Interviewer: The target is a type II toxin-antitoxin system RelE/ParE family toxin from Candidatus Micrarchaeota.

Target sequence: MSNSNLSIFEIKQVDEIEKDFKKIHVQGFGEDFERFLKALPGMLEEKEFYRYQGFVEISGLGKVVGNVYKARKVHCKSLHCKDKFRVIFQVFNKKVRVIEVYYKGNRENEDRQRILKYCQTPP

Starting binder: MKNKTMTIKMSPEEIKEFKELMREGKKLKTKELKKRFKEIKKKFSDRILKEAAEALYDYLKDN

Designer: All structures here are computer models, and the effects on binding are predicted from them, not measured.

Interviewer: The first trial makes two swaps in the binder, Met22Tyr/Ala52Ser. What happens?

Designer: Met22, in helix 1, lies against target Met43, Glu46 and Phe49, while Ala52, in helix 3, meets target Lys38. The pair scores above the start and becomes the parent, the design that further swaps build on. Tyr22 keeps those neighbours and adds target Tyr52, and Ser52 hydrogen-bonds to the backbone of Lys38. Either gain could be responsible.

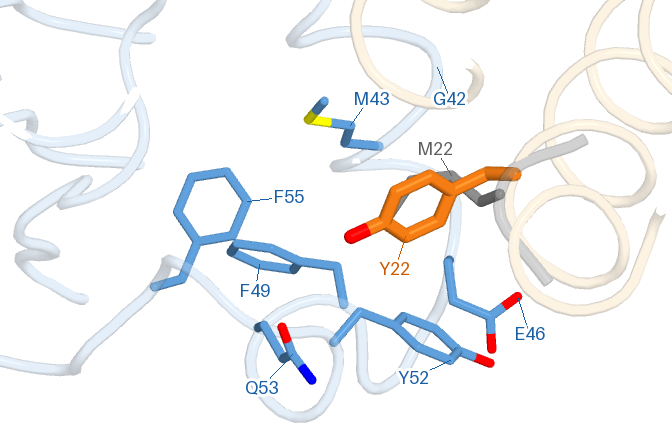
Met22Tyr near target Met43, Glu46, Phe49 and Tyr52, with the old side chain gray, the new one orange and target residues blue. Only one of the repeated predictions is pictured each time, with dashes for its possible hydrogen bonds; only those that persist from model to model count as bonds in the text.

Interviewer: What about Lys19Leu/Tyr22Lys in helix 1?

Designer: Lys19 rests on target Glu45, near the patch that Tyr22 covers. This is a poorer predicted binder than the parent. Leu19 only grazes the target, Lys22 finds no stable partner, and binder Arg23 loses its salt bridge to target Glu46. A charged lysine probably suits that largely hydrophobic patch badly.

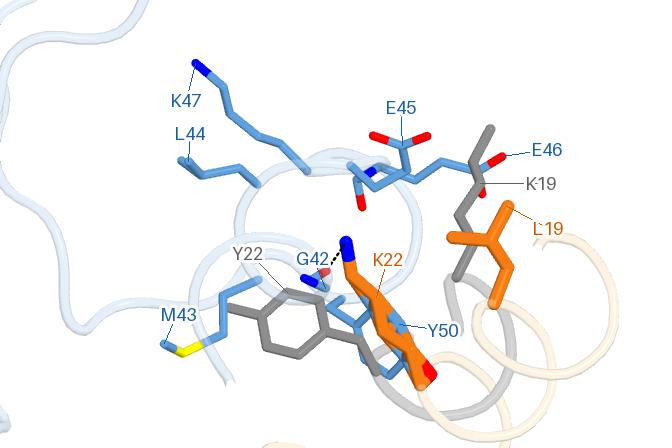
Lys19Leu/Tyr22Lys with target Met43, Glu45, Glu46 and Tyr50.

Interviewer: How does Met6Lys/Pro12Asp fare?

Designer: Met6, on the binder's strand, pairs its backbone with target Ile11 and nestles among Ile11, Leu37 and Lys38. Pro12, in helix 1, touches target Asn5. The variant scores far below the parent. Lys6 keeps the pairing but trades the packing for a salt bridge to target Glu34, while Asp12 hydrogen-bonds to Asn5. The new polar bonds apparently cannot replace methionine's nonpolar contact.

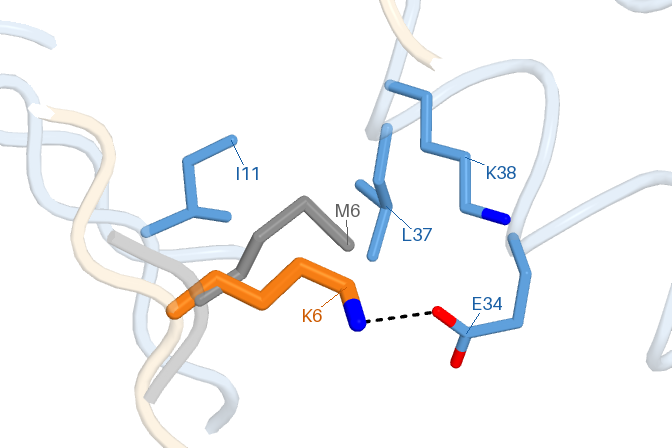
Met6Lys with target Ile11, Glu34, Leu37 and Lys38.

Interviewer: And Lys4Met/Ser52Gly/Asp58Thr?

Designer: Lys4, in the opening loop, leans on target Gln13. In helix 3, Ser52 bonds to target Lys38, and Asp58 skims target Arg35, His75 and Lys77. Together the swaps score below the parent. All three new residues make only faint contact, and the serine's hydrogen bond is gone. Glycine may also loosen the helix.

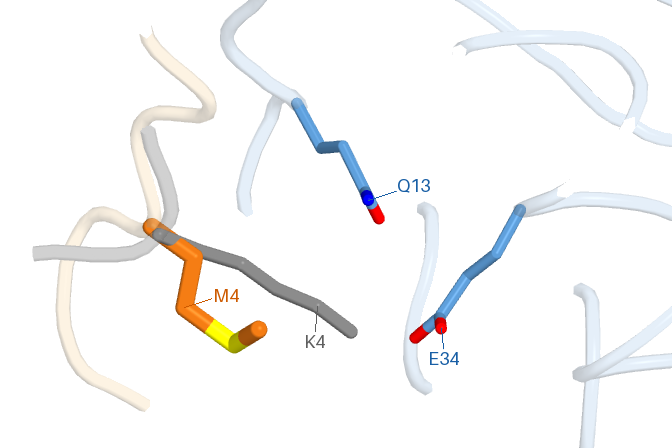
Lys4Met with target Gln13 and Glu34.

Interviewer: What does Tyr22Phe/Asp58Ser do?

Designer: Tyr22 covers target Met43, Glu46, Phe49 and Tyr52, while Asp58 sits at the fringe. The result is a poorer predicted binder. Phe22 keeps the same partners and Ser58 stays peripheral, so their contacts don't explain it. Elsewhere, binder Tyr59 slips off target Ala39 and Val74, which may contribute.

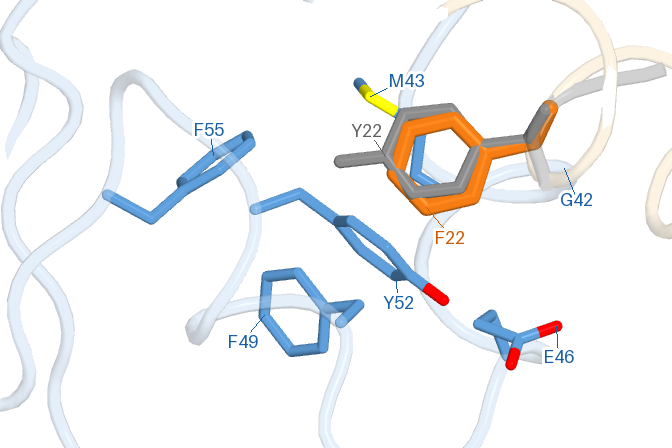
Tyr22Phe with target Met43, Glu46, Phe49 and Tyr52.

Interviewer: Next is Lys4Glu/Lys26Phe.

Designer: Lys4 touches target Gln13, and Lys26, in helix 1, touches target Tyr52. This design scores below the parent. Phe26 reaches both Tyr52 and target Gln53, but Glu4 hardly engages, and binder Thr5 shifts from target Lys12 to Glu10. Disturbance at the start of the strand may outweigh what the ring adds.

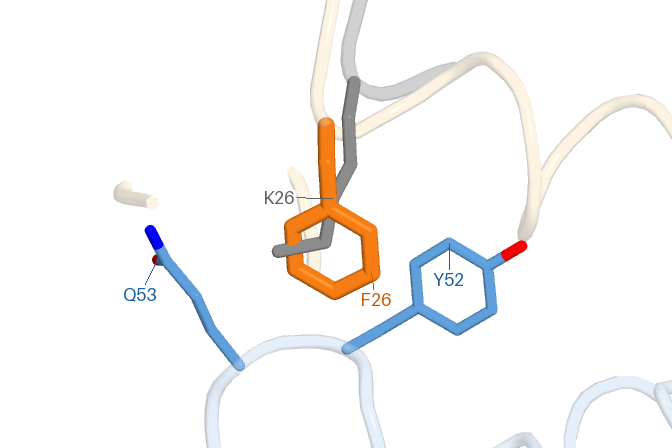
Lys26Phe with target Tyr52 and Gln53.

Interviewer: How about Glu51His/Asn63Glu?

Designer: Glu51, in helix 3, forms a salt bridge with target Lys38, and the terminal Asn63 brushes target Lys73. The swaps give a poorer predicted binder. His51 still lies against Lys38 but without the salt bridge, and Glu63 holds no lasting contact. Losing the charge pair is a plausible cost.

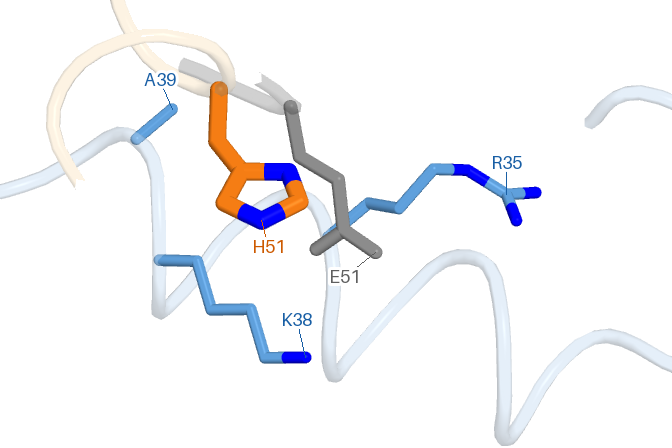
Glu51His with target Arg35, Lys38 and Ala39, the old binder overlaid on the new pose.

Interviewer: What comes of Thr5Trp/Ile15Arg?

Designer: Thr5, on the strand, contacts target Lys12, and Ile15, in helix 1, contacts target Ser7 and Glu45. The variant scores about level with the parent, which stays. Trp5 finds no additional partner. Arg15 makes a salt bridge with Glu45 but comes near target Lys94, so attraction and repulsion may cancel.

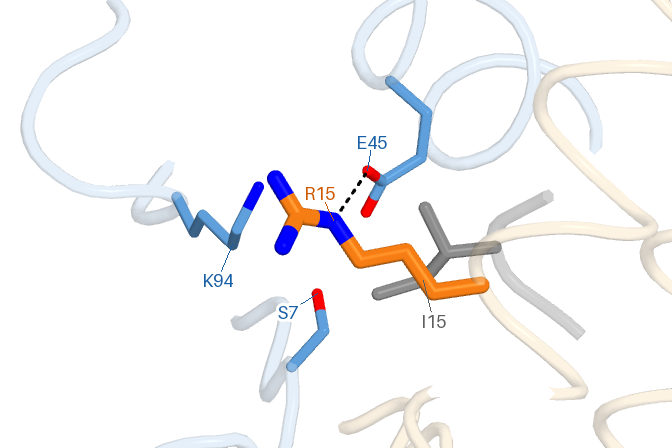
Ile15Arg with target Ser7, Glu45 and Lys94.

Interviewer: And Ser52Asp/Ala55Tyr, both in helix 3?

Designer: Ser52 bonds to the backbone of target Lys38, and Ala55 fits against target Arg35, Lys38 and Ala39. This is a far poorer predicted binder. Asp52 and Tyr55 bond to the target backbone at Ala39 and Lys73 respectively, but binder Tyr59 loses target Phe36 and Ala39. Larger side chains here seem to crowd it out.

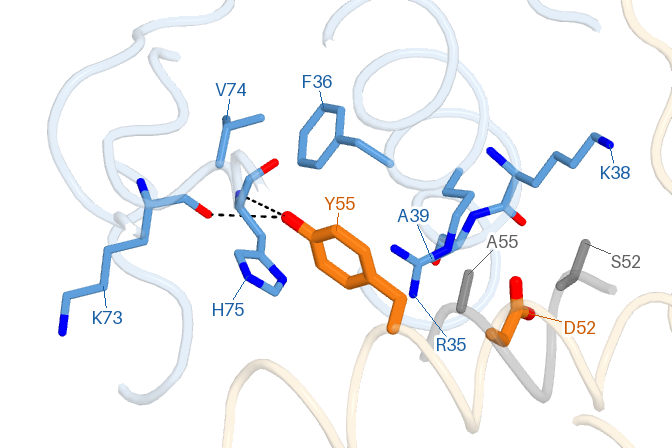
Ser52Asp/Ala55Tyr with target Arg35, Phe36, Lys38, Ala39 and Lys73.

Interviewer: Where does Pro12Ala/Tyr59Glu land?

Designer: Pro12 meets target Asn5. Tyr59, in helix 3, sits among target Phe36, Ala39, Met43, Val74 and His75, hydrogen-bonding to the His75 backbone. The pair scores far below the parent. Both replacements make only glancing contacts. A carboxylate is probably a poor substitute for a ring in that mostly nonpolar site.

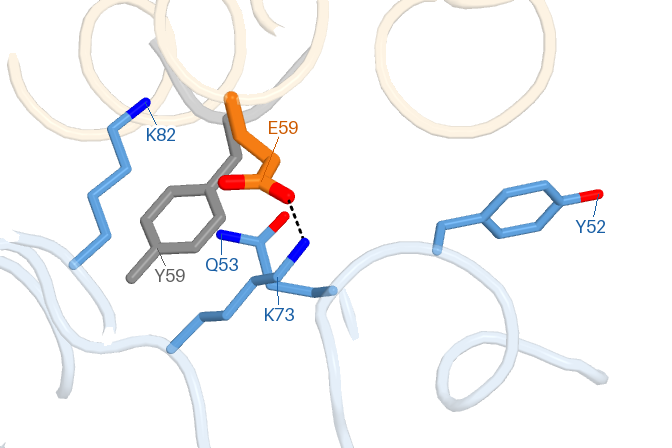
Tyr59Glu with target Tyr52, Gln53, Lys73 and Lys82, the old binder overlaid on the new pose.

Interviewer: What about Tyr22Met/Tyr59Thr?

Designer: Both tyrosines touch target Met43, with Tyr22 on the side toward target Phe49 and Tyr59 toward target Phe36. Replacing them yields a poorer predicted binder. Met22 retains most of its patch, but Thr59 merely skims target Gln53 and Lys82, and binder Ala55 loses target Lys38 and Ala39. Helix 3 appears less well seated.

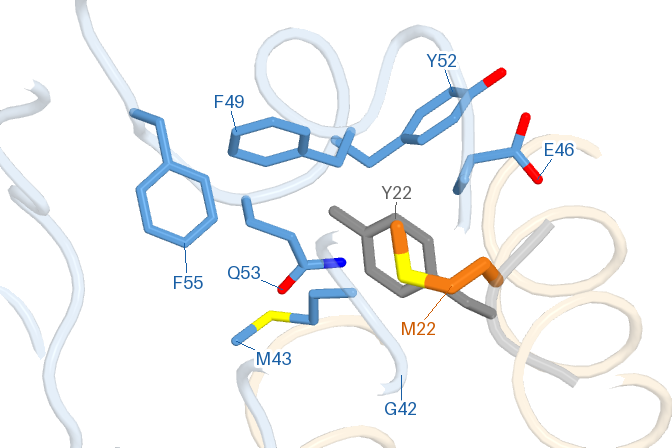
Tyr22Met with target Met43, Glu46, Phe49, Tyr52 and Gln53.

Interviewer: Then Tyr59Val/Asn63Gln?

Designer: Tyr59 spans target Phe36, Met43 and His75, while Asn63 scarcely reaches target Lys73. This one scores far below the parent. Val59 contacts only target Gln53, and Gln63 hydrogen-bonds to Gln53 and the target's Tyr52 backbone. Those bonds at the tail seemingly cannot make up for the vacated tyrosine site.

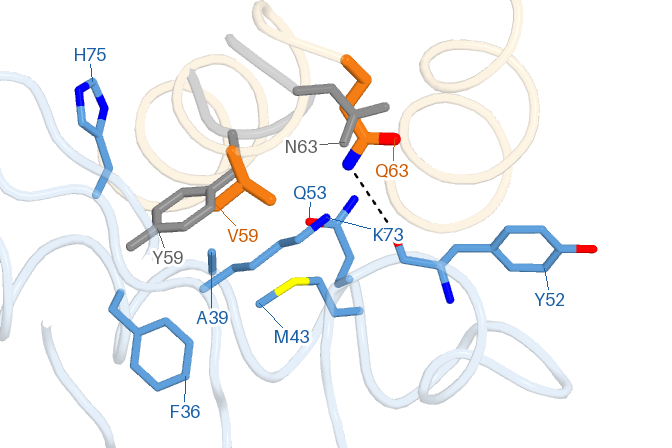
Tyr59Val/Asn63Gln with target Phe36, Met43, Tyr52, Gln53 and His75.

Interviewer: How does Thr5Asp/Lys19His compare?

Designer: Thr5 rests on target Lys12, and Lys19 on target Glu45. The variant is a poorer predicted binder. His19 spreads over target Gly42, Glu45 and Glu46, but Asp5 keeps little contact, and binder Tyr59 loses target Ala39 and Val74. Aspartate's low preference for strands may play a part.

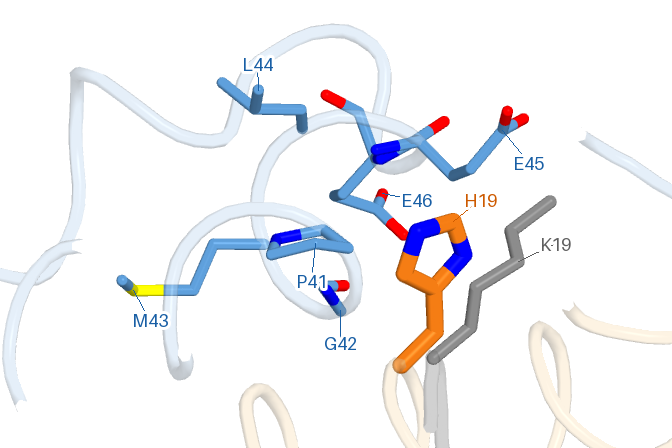
Lys19His with target Gly42, Glu45 and Glu46.

Interviewer: And Phe18Ile/Tyr59Leu?

Designer: Phe18, in helix 1, lies over target Gly42, and Tyr59 fills its site by target Phe36. The design scores below the parent. Ile18 keeps Gly42, whereas Leu59 is left with a backbone hydrogen bond to target Lys82. Hydrophobicity alone seems insufficient at position 59, where tyrosine's reach, ring and hydroxyl may all matter.

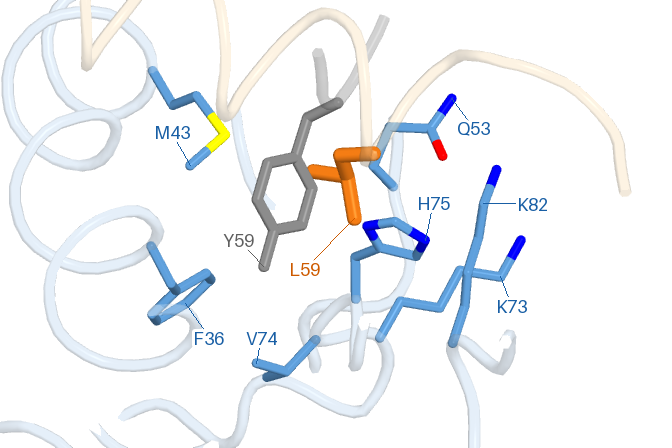
Tyr59Leu with target Phe36, Met43, His75 and Lys82.

Interviewer: What happens with Ile8Asn/Tyr59Thr?

Designer: Ile8, on the strand, pairs its backbone with target Phe9 and touches target Pro41, while Tyr59 meets the target around Phe36 and His75. The outcome is a far poorer predicted binder. It has no reliable modelled placement, so its contacts can't be read. Tyr59Thr cost less alongside Tyr22Met, which suggests that a polar residue at position 8 adds harm.

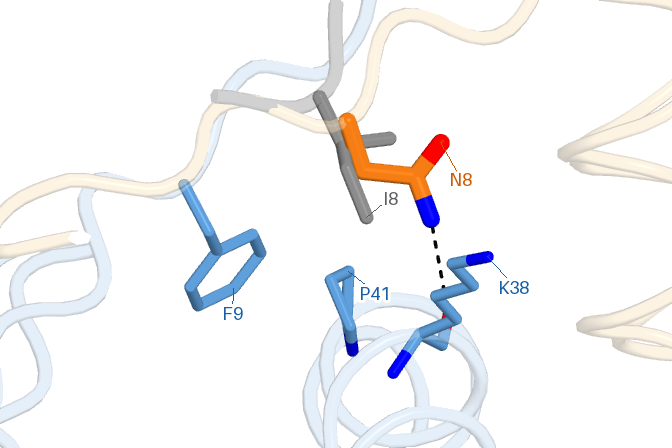
Ile8Asn with target Phe9, Lys38 and Pro41.

Interviewer: What about Lys26Val/Asp62Asn?

Designer: Lys26 touches target Tyr52, and Asp62, late in helix 3, touches target Lys82. The pair scores above the parent and replaces it. Val26 keeps Tyr52, while Asn62 lies against target His75, hydrogen-bonds to it and makes a backbone hydrogen bond to Lys82. Those bonds may secure the helix end, even as binder Tyr59 sheds some packing, but neither swap is tested alone.

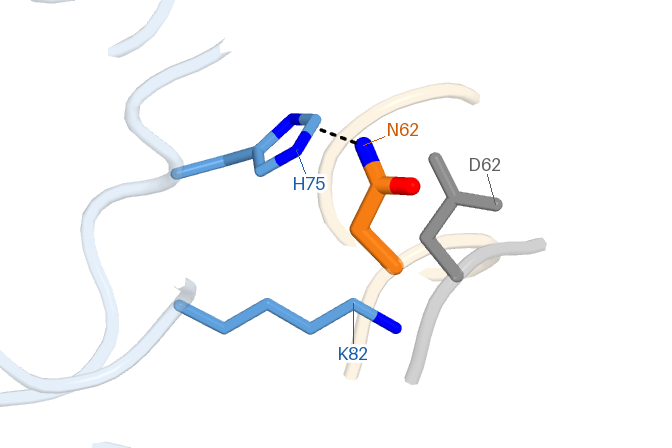
Asp62Asn with target His75 and Lys82.

Interviewer: Next is Thr5Glu/Ile8Phe/Leu56Phe.

Designer: In this parent, Thr5 contacts target Glu10 and Lys12, Ile8 pairs with target Phe9 and touches Pro41, and Leu56, in helix 3, meets target Met43. The trio is a better predicted binder and becomes the parent. Glu5 keeps Lys12. Phe8 preserves the pairing and covers target Phe9, Ile11 and Pro41, while Phe56 spans target Ala39, Gly42, Met43 and Phe49. The rings probably fill nonpolar space more completely, though the credit can't be divided.

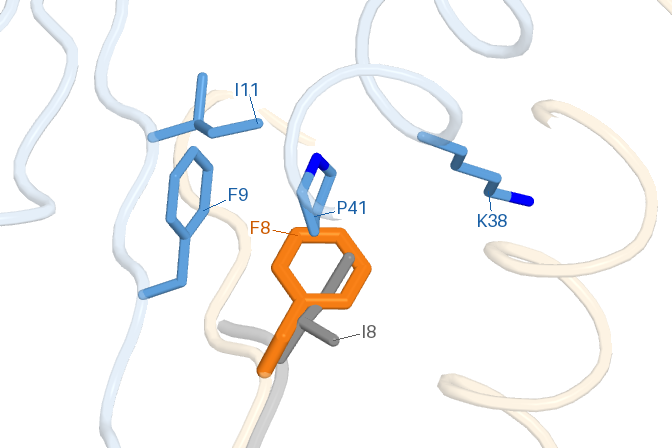
Ile8Phe with target Phe9, Ile11, Lys38 and Pro41.

Interviewer: How does Lys4Arg/Pro12Tyr do?

Designer: Lys4 now pairs its backbone with target Gln13, and Pro12 still meets target Asn5. The variant scores about the same, so the parent stays. Arg4 keeps the pairing and adds salt bridges to target Asp15 and Glu18. However, binder Met1 loses Glu18 and Tyr12 only grazes Asn5, so the changes may offset each other.

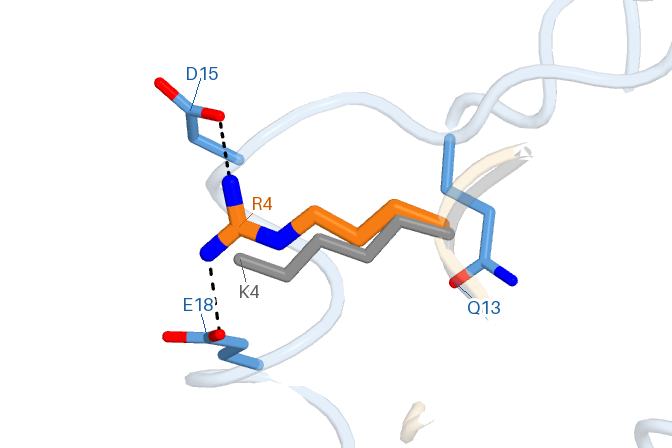
Lys4Arg with target Gln13, Asp15 and Glu18.

Interviewer: And Asn3Arg/Met10Ser?

Designer: Asn3, in the opening loop, brushes target Gln13. Met10, on the strand, pairs with target Ser7 and presses against target Phe9 and Pro41. These swaps score far below the parent. Arg3 remains marginal, and Ser10 keeps the backbone pairing but loses the packing. Binder Met6 also loses its packing against target Ile11. The missing hydrophobic contact is the likeliest cause.

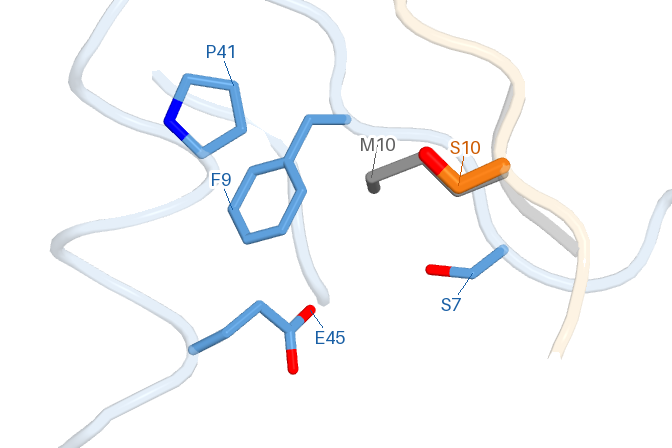
Met10Ser with target Ser7, Phe9 and Pro41.

Interviewer: Which design comes out best overall?

Designer: The one carrying Met22Tyr/Ala52Ser, Lys26Val/Asp62Asn and Thr5Glu/Ile8Phe/Leu56Phe. It is a far better predicted binder than the start, and its interface is modelled with confidence.

Final binder: MKNKEMTFKMSPEEIKEFKELYREGVKLKTKELKKRFKEIKKKFSDRILKESAEAFYDYLKNN

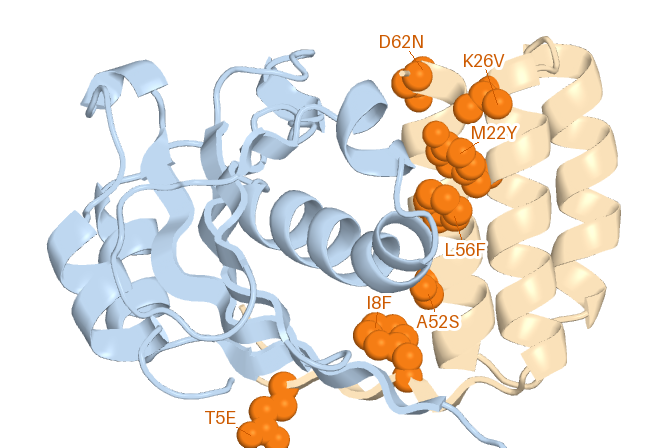
The whole final complex, with the target pale blue, the binder pale orange and side chains that differ from the start as orange spheres.

Interviewer: So what does this target want from a binder?

Designer: The swaps come in groups, so preferences at single positions are inferences. The predictions favor a binder strand that pairs with the target backbone at Ser7, Phe9 and Ile11 and carries large nonpolar side chains, here Met6, Phe8 and Met10. Backbone pairing alone appears insufficient.

They also favor aromatic binder residues around target Met43 and Phe49: Tyr22, Phe56 and especially Tyr59, which reaches target Phe36 and the His75 backbone. Every design that replaces Tyr59 scores below its parent. Along binder helix 3, the favored pattern is an acidic Glu51 facing target Lys38, a small hydrogen-bonding Ser52, a compact Ala55, and a neutral, polar Asn62 near target Lys82.

The predictions argue against polar or charged residues at binder positions 6, 8 and 10, charge at 22 or 59, and added bulk at 52 and 55 together. Extra salt bridges at the rim bring no clear predicted gain, and designs that trade nonpolar packing for them fare badly.